# Substitutions in a minibinder against a putative acetyltransferase

The target was a putative acetyltransferase, or possibly one domain of it. The binding site spanned helices, strands and loops, with a mix of aromatic, aliphatic and charged side chains.

Target sequence: MFHLRQANSADLLRNYEIWRTAVEATHHFLDAANRETIGKMVAEEYLPNAEFTVAVDDHDLPHAFLGTTEHHMDALFVHADSRGMGLGRLLLDSFRAGKDAVTVDVNEQNPDATGFYERLGFKVTSRSELDDQGRPYPILHLRWDRPKG

Starting binder sequence: DLARLRRLLEEARRELRSVADYMREHNGDSERFKRDARRVIDRFEDEARPRFPDLGDLVDDYVSALRSLAASYFFRYYGIYQ

In silico complex, binder last:
């Protein structure tokens, strides 16, 4: 059984493990130098300073985390060993509650992510050939709008 | 008063957004982003803390919120996507 809570400083190392295992499983297109650089930034700048919602098991161990800014999902990562357990949907639904629209960006070279969001009602709205750093990793921009009721 | 502190916070939030937008539009240097974001946060604290001495705990909370926002922008533009 999983439930949601806000992350705290004790979760830092575990959330890094979540990020690392998820990226290793889904972002094979990243070369080793870029992965190391991004991993250092995640460990030193992002996880210590940003706010996250975590999905924790009955032992209070995180298996997934969500980071957001306003109506945008900055990060949604599930530990590689915990995939297929509905944790991504659990976190996404908590964020979508009370909102008319949310957005997320995905690497085109990670089609499992695109499939996940499309099954949950997101639509691709545009595409960038390069990421924000100018790397040759195309980005799909996705949007979900609350169905008219 | 509280309304004046809130306005100062909103100005700092807008400045952080402008720093992030500039770096995105110019494929900006992540070290410059960190320096510029730190300057925005420091300026907020340096102005707010002496002007609102009775609201020190709230100033601390707002500094923490600004750091969180900067970290989120930093990851969004210099990290990795889903």
């Amino acid at each position: 059984m999983f439930h949601l809570r806000q992350a705290n400083s004790a979760d830092l190392l575990r959330n890094y493990e979540i990020w690392r295992t998820a990226v290793e499983a889904t972002h094979h297109f990243l070369d080793a130098a870029n992965r190391e650089t991004i991993g250092k930034m995640v460990a030193e700048e992002y996880l210590p300073n940003a706010e996250f919602t975590v999905a924790v098991d009955d032992h209070d161990l995180p298996h997934a985390f969500l980071g957001t800014t306003e109506h945008h999902m900055d990060a949604l990562f599930v530990h590689a060993d915990s995939r297929g357990m509905g944790l991504g949907r659990l976190l996404l639904d908590s964020f979508r509650a009370g909102k008319d629209a949310v957005t997320v960006d995905v690497n085109e070279q990670n089609p499992d992510a695109t499939g996940f969001y499309e099954r949950l009602g997101f639509k691709v709205t545009s595409r960038s050939e390069l990421d924000d750093q100018g790397r040759p990793y195309p980005i799909l921009h996705l949007r979900w709008d609350r169905p008219k009721g | 008063d509280l309304a004046r502190l809130r306005r100062l916070l909103e100005e700092a939030r807008r400045e952080l957004r402008s720093v992030a937008d500039y770096m995105r539009e110019h494929n900006g240097d992540s070290e410059r982003f960190k320096r510029d974001a730190r300057r925005v946060i420091d300026r907020f604290e340096d102005e707010a803390r002496p002007r609102f001495p009775d609201l020190g705990d709230l100033v601390d909370d707002y500094v923490s919120a600004l750091r969180s926002l900067a970290a989120s922008y930093f990851f969004r533009y210099y990290g990795i996507y889903q």

The 82-residue binder met the site mainly through its third helix and C-terminal tail. Each variant was built on the best design so far and compared with it. All structures and binding changes were computed, and none was measured.

## Phe75Ala + Tyr81Gln

Predicted binding was weaker with Phe75Ala + Tyr81Gln. In the third helix, Phe75 had rested against target Val42, Tyr46, Asp74, Ala75 and Phe77, whereas alanine reached only Tyr46. In the tail, Gln81 kept a backbone hydrogen bond to target His27 and contact with Ile139 but lost Asp105, Val106 and Asp132. Either loss of packing could have been responsible.

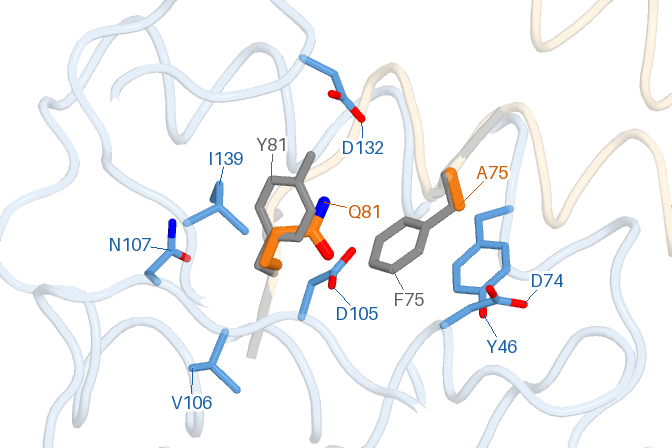
Phe75Ala + Tyr81Gln near target Tyr46, Asp74, Asp105 and Asp132, with old side chains in gray, new ones in orange and target residues in blue. Throughout, dashed lines are the polar contacts of just the one model drawn; some don't hold up in repeat predictions, and the text doesn't count them.

## Phe75Tyr

Phe75Tyr strengthened predicted binding and was carried forward. The ring stayed against target Val42, Tyr46, Asp74 and Ala75, traded Phe77 for Met41, and gained a hydrogen bond to Trp19. Tyrosine probably suited this largely hydrophobic pocket because it preserved the aromatic bulk while offering a hydroxyl to a polar partner.

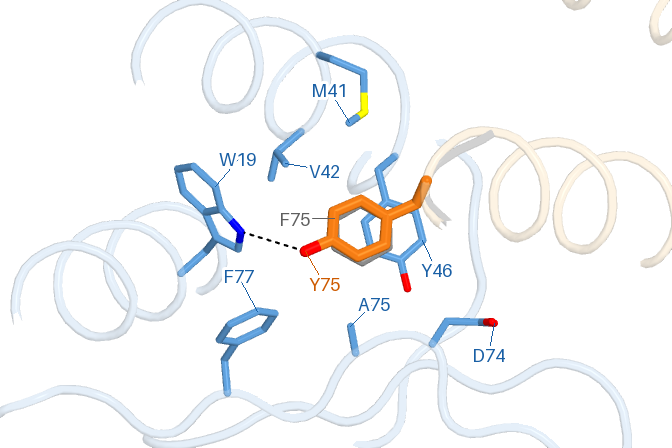
Phe75Tyr with target Trp19, Met41, Val42 and Tyr46.

## Phe74Asn

Phe74Asn left predicted binding about the same and was not kept. On the third helix, the ring's contact with target Met41 and Glu45 gave way to a hydrogen bond with Glu45, while the binder's tail exchanged some hydrogen bonds. An aromatic side chain appeared unnecessary here.

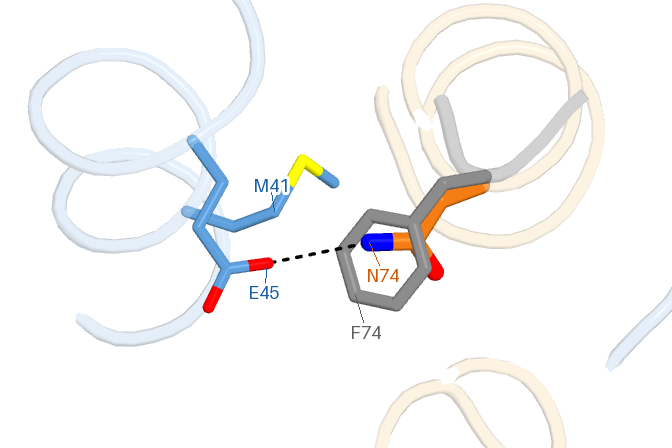
Phe74Asn beside target Met41 and Glu45.

## Arg76Trp

With Arg76Trp, predicted binding was essentially unchanged, so arginine stayed. This third-helix residue had lain against target His72 and formed a salt bridge with Asp74. Tryptophan touched both, added Thr69 and hydrogen-bonded to Asp74, but binder Tyr75 lost its bond to target Trp19. The gains and losses may have cancelled.

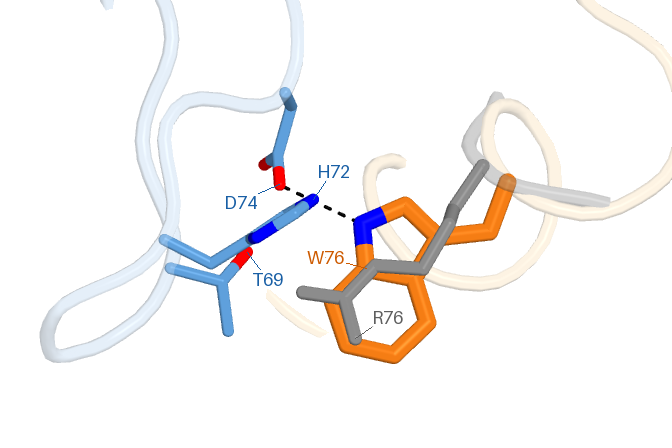
Arg76Trp with target Thr69, His72 and Asp74.

## Gly79Trp

Gly79Trp was expected to hurt binding severely. Gly79, at the start of the tail, had made a backbone hydrogen bond to target Arg135. The variant could not be placed reliably on the target, so its contacts offered no explanation. Glycine may have allowed a turn or a close approach that tryptophan could not accommodate.

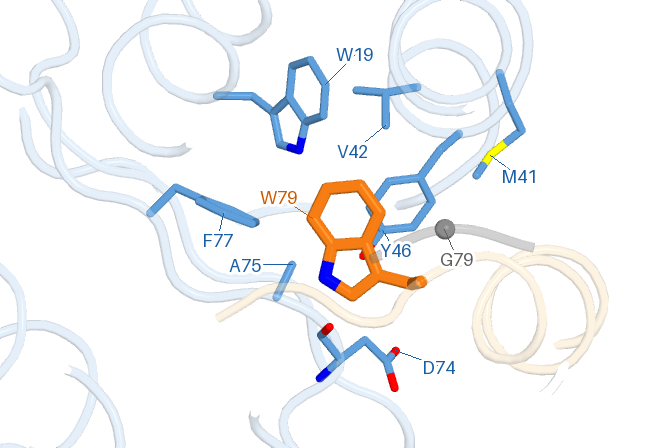
Gly79Trp shown with target Trp19, Met41, Val42, Tyr46 and Phe77.

## Ala71Val

Predicted binding weakened with Ala71Val. Alanine had sat on the third helix against target Asn49 and Ala50, while valine met Tyr46 and Asn49. Binder Ser68 shifted its hydrogen bond from the backbone of target Glu51 to that of Asn49, and binder Phe74 lost contact with target Glu45. The branched side chain plausibly nudged the helix out of a close fit.

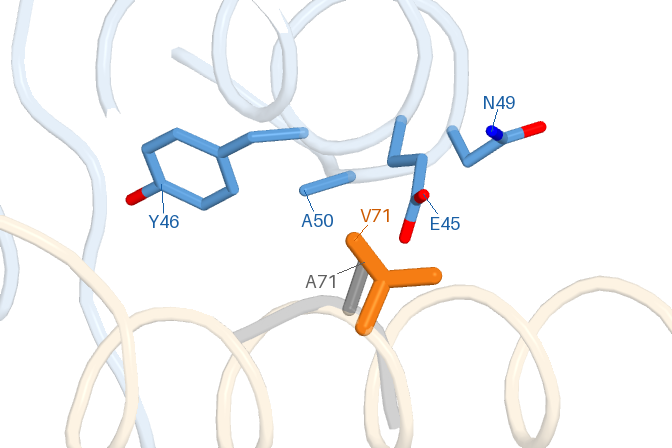
Ala71Val among target Glu45, Tyr46, Asn49 and Ala50.

## Arg24Tyr

Arg24Tyr made no appreciable difference to predicted binding and was set aside. Both side chains reached from the first helix to target Asp132, and polar contacts elsewhere were both gained and lost. A positive charge did not seem essential at this position, despite the acidic neighbor.

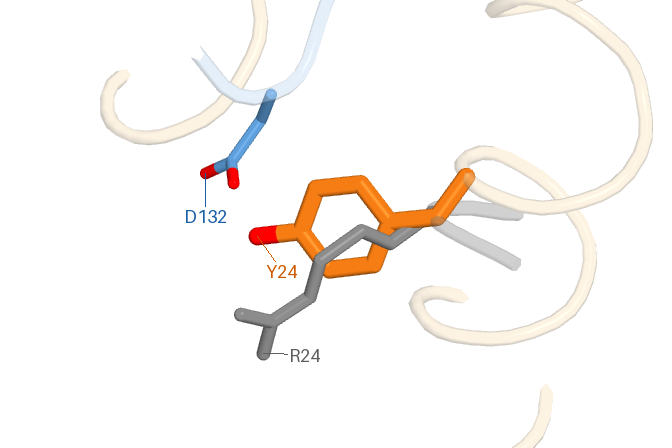
Arg24Tyr next to target Asp132.

## Ile80His + Tyr81His

Predicted binding was far weaker for Ile80His + Tyr81His. In the tail, Ile80 had nestled among target Trp19, His27, Leu30 and Ile38, and Tyr81 had lain along Asp105, Val106, Asn107 and Ile139, with a hydrogen bond to Asp132. No dependable binding arrangement emerged for the variant. A polar imidazole may have suited the hydrophobic surroundings of Ile80 poorly, but the two effects could not be separated.

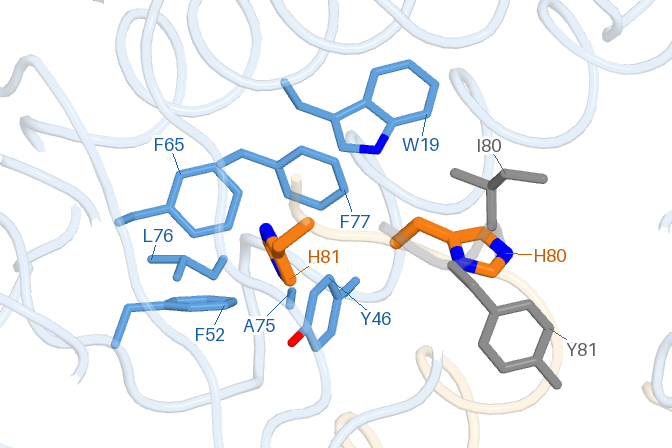
Ile80His + Tyr81His laid onto the earlier design's pose, with target Trp19, Tyr46, Leu76 and Phe77.

## Ser72Arg + Tyr77Phe

Ser72Arg + Tyr77Phe, both in the third helix, was expected to hurt binding. Ser72 had only grazed the target, whereas arginine lay against target Thr69 and hydrogen-bonded to the backbone of Thr68. Phe77 lost the tyrosine's packing against target Asp132 and its backbone bond to Gln133, and binder Ser68 drew away from target Glu51. Neither substitution could be singled out as the cause.

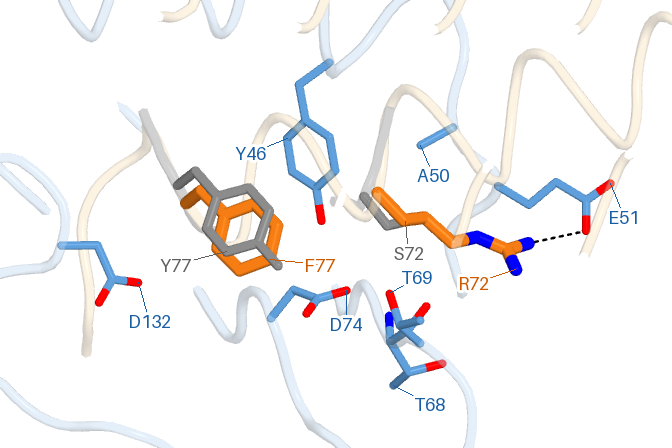
Ser72Arg + Tyr77Phe with target Thr68, Thr69, Asp74 and Asp132.

## Ala71Gln

Ala71Gln greatly weakened predicted binding. Like alanine, glutamine touched target Asn49 and Ala50, and binder Leu69 and Ser72 even gained contacts, so the contacts did not explain the drop. Together with the valine result, it suggested little room for a larger side chain.

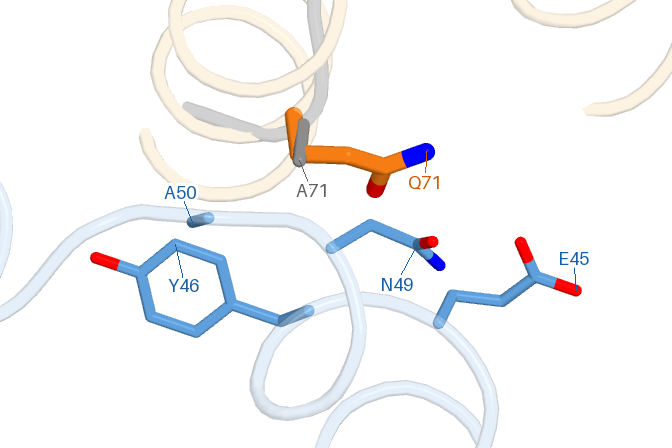
Ala71Gln beside target Tyr46, Asn49 and Ala50.

## Lys34Ile + Tyr77Asp

The pair Lys34Ile + Tyr77Asp gave much weaker predicted binding. Lys34, on the second helix, had formed a salt bridge with target Glu45, and Tyr77 had rested on target Asp132. The variant's position on the target was too uncertain to interpret. Removing the salt bridge and placing a negative charge near Asp132 were both plausible causes.

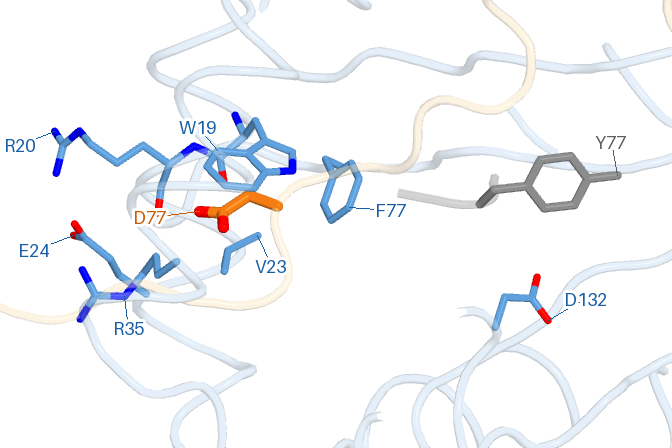
Tyr77Asp laid onto the earlier design's pose, with target Trp19, Arg20, Arg35 and Asp132.

## Tyr81Lys

Predicted binding was stronger with Tyr81Lys, which joined Tyr75 in the best design so far. Lysine kept the backbone hydrogen bonds to target His27 and Asn107 and the packing along Asp105, Val106, Asn107 and Ile139. Where tyrosine had hydrogen-bonded to Asp132, lysine formed salt bridges with both Asp105 and Asp132. Its long aliphatic stem probably substituted for the ring while its charge complemented the acidic patch.

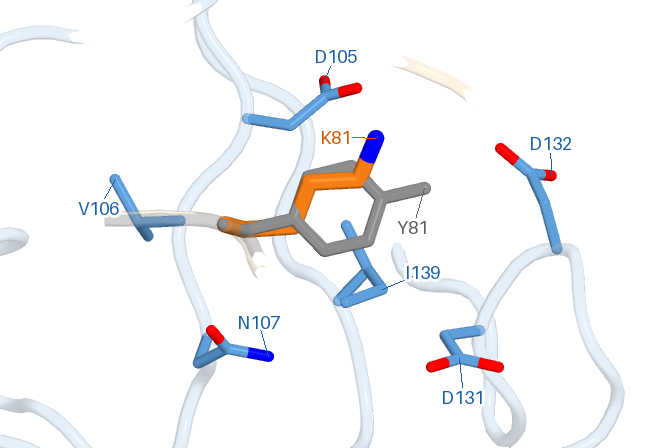
Tyr81Lys with target Asp105, Val106, Asn107, Asp132 and Ile139.

## Asn27Gly

Asn27Gly had little effect on predicted binding and was not retained. The asparagine, in the loop after the first helix, had only brushed target Asp132, and glycine made no persistent contact. Binder Lys81 lost its salt bridge to Asp132, suggesting that this particular pairing was dispensable.

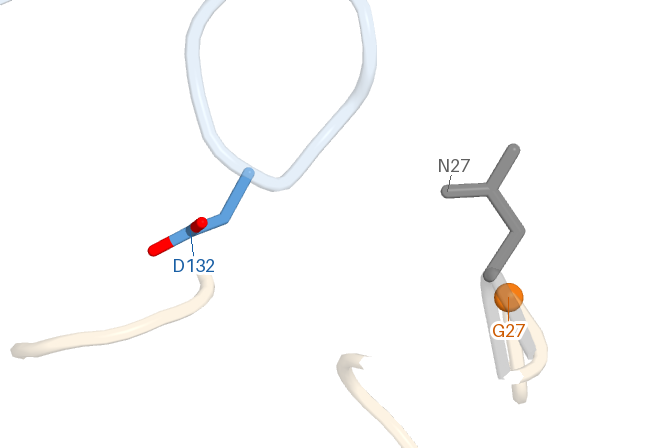
Asn27Gly near target Asp132.

## Ala71Met

Ala71Met was expected to hurt binding. Methionine kept alanine's contact with target Asn49 but reached Glu45 in place of Ala50. Branched, polar and flexible hydrophobic replacements had now all fared worse than alanine, pointing to size as the likely constraint.

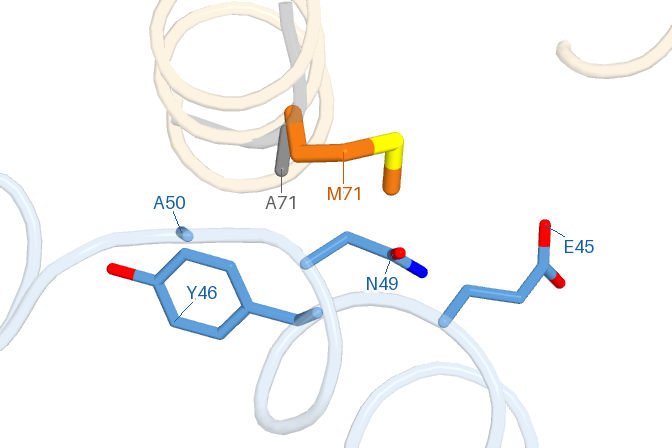
Ala71Met with target Glu45, Tyr46, Asn49 and Ala50.

## Ser18Ala + Ser72Asn

Predicted binding held roughly level with Ser18Ala + Ser72Asn, and neither was adopted. Binder position 18, in the first helix, made no lasting target contact with either side chain. Asn72 went beyond serine's glancing contacts, hydrogen-bonding to target Tyr46 and the Thr68 backbone and resting on Asp74, while binder Lys81 lost its salt bridge to target Asp105. The new hydrogen bonds brought no evident net benefit.

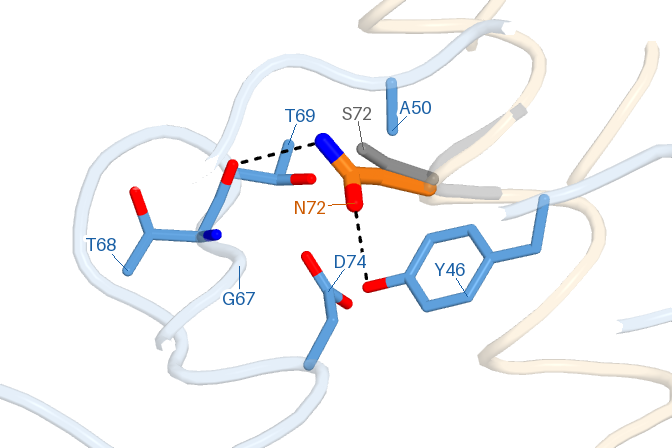
Ser72Asn among target Tyr46, Thr68, Thr69 and Asp74.

## Arg67His + Gln82Ala

Arg67His + Gln82Ala weakened predicted binding. On the third helix, histidine retained little of arginine's contact with target Asn49. The terminal Gln82 had packed against target Ala75, Leu76 and Tyr117, hydrogen-bonded to Tyr117 and paired its backbone with Asn107. Ala82 instead touched Phe77 and bonded through its backbone to Leu76 and Tyr117. The rearranged tail may have mattered, although the histidine could also have contributed.

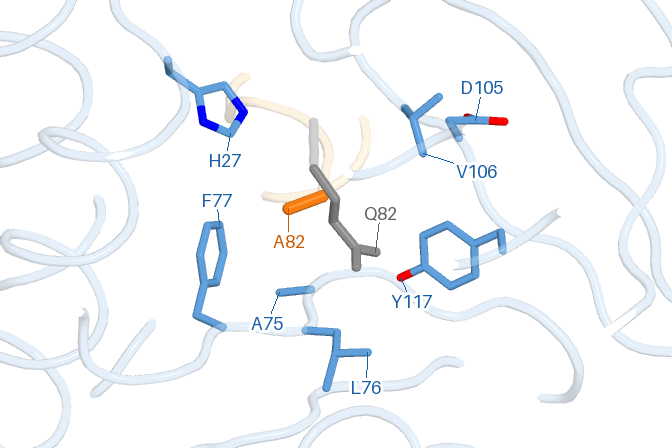
Gln82Ala with target Ala75, Leu76, Phe77 and Tyr117.

## Phe74Leu + Tyr77Asn

Phe74Leu + Tyr77Asn was expected to help binding, and both substitutions were kept. Leucine preserved the ring's contacts with target Met41 and Glu45. Asn77 kept the backbone hydrogen bond to target Gln133 but no longer rested on Asp132. Binder Gln82 gained contact with target Val104 and Val106 and a backbone bond to Asp105, while binder Lys81 lost its salt bridge to Asp105. The smaller side chains may have let the tail settle against this strand, though neither was tested alone.

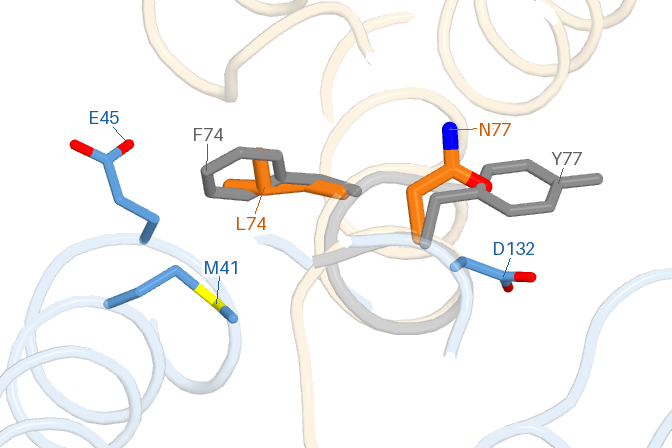
Phe74Leu + Tyr77Asn with target Met41, Glu45 and Asp132.

## Final design

The best design overall carried Phe74Leu + Phe75Tyr + Tyr77Asn + Tyr81Lys. Its predicted binding was far stronger than that of the starting design, and its interface was modelled with confidence.

Final binder sequence: DLARLRRLLEEARRELRSVADYMREHNGDSERFKRDARRVIDRFEDEARPRFPDLGDLVDDYVSALRSLAASYLYRNYGIKQ

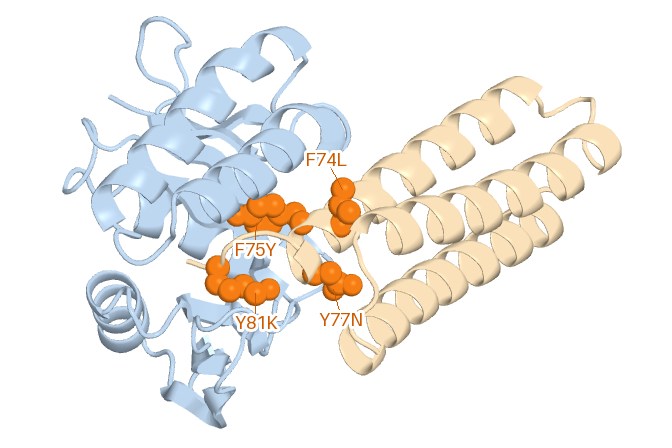
The whole final complex, with the target in pale blue, the binder in pale orange and side chains that differ from the start as orange spheres.

## What the predictions favored for this target

The end of the binder's third helix and its tail carried the interface. The clearest preferences came from single substitutions: tyrosine at binder position 75, filling the pocket around target Val42 and Tyr46 and bonding to Trp19; lysine at 81, lying along the target's Asp105–Asn107 segment near acidic partners; and alanine at 71, close against target Asn49 and Ala50. Glycine was strongly preferred to tryptophan at 79.

Paired substitutions gave less certain support for a hydrophobic Ile80 near target Leu30, for Gln82 reaching target Tyr117, and for Lys34 opposite target Glu45. Leucine at binder position 74 and asparagine at 77 were favored together. Positions 24, 27 and 76 tolerated the replacements tried.

The predictions argued against enlarging binder Ala71 or putting bulk at Gly79 and, more tentatively, against shrinking residue 75, placing histidines at 80 and 81, or bringing an acidic residue 77 near target Asp132. Extra hydrogen bonds did not reliably strengthen predicted binding; the favored side chains were those that appeared to fit the available space as well as the local chemistry.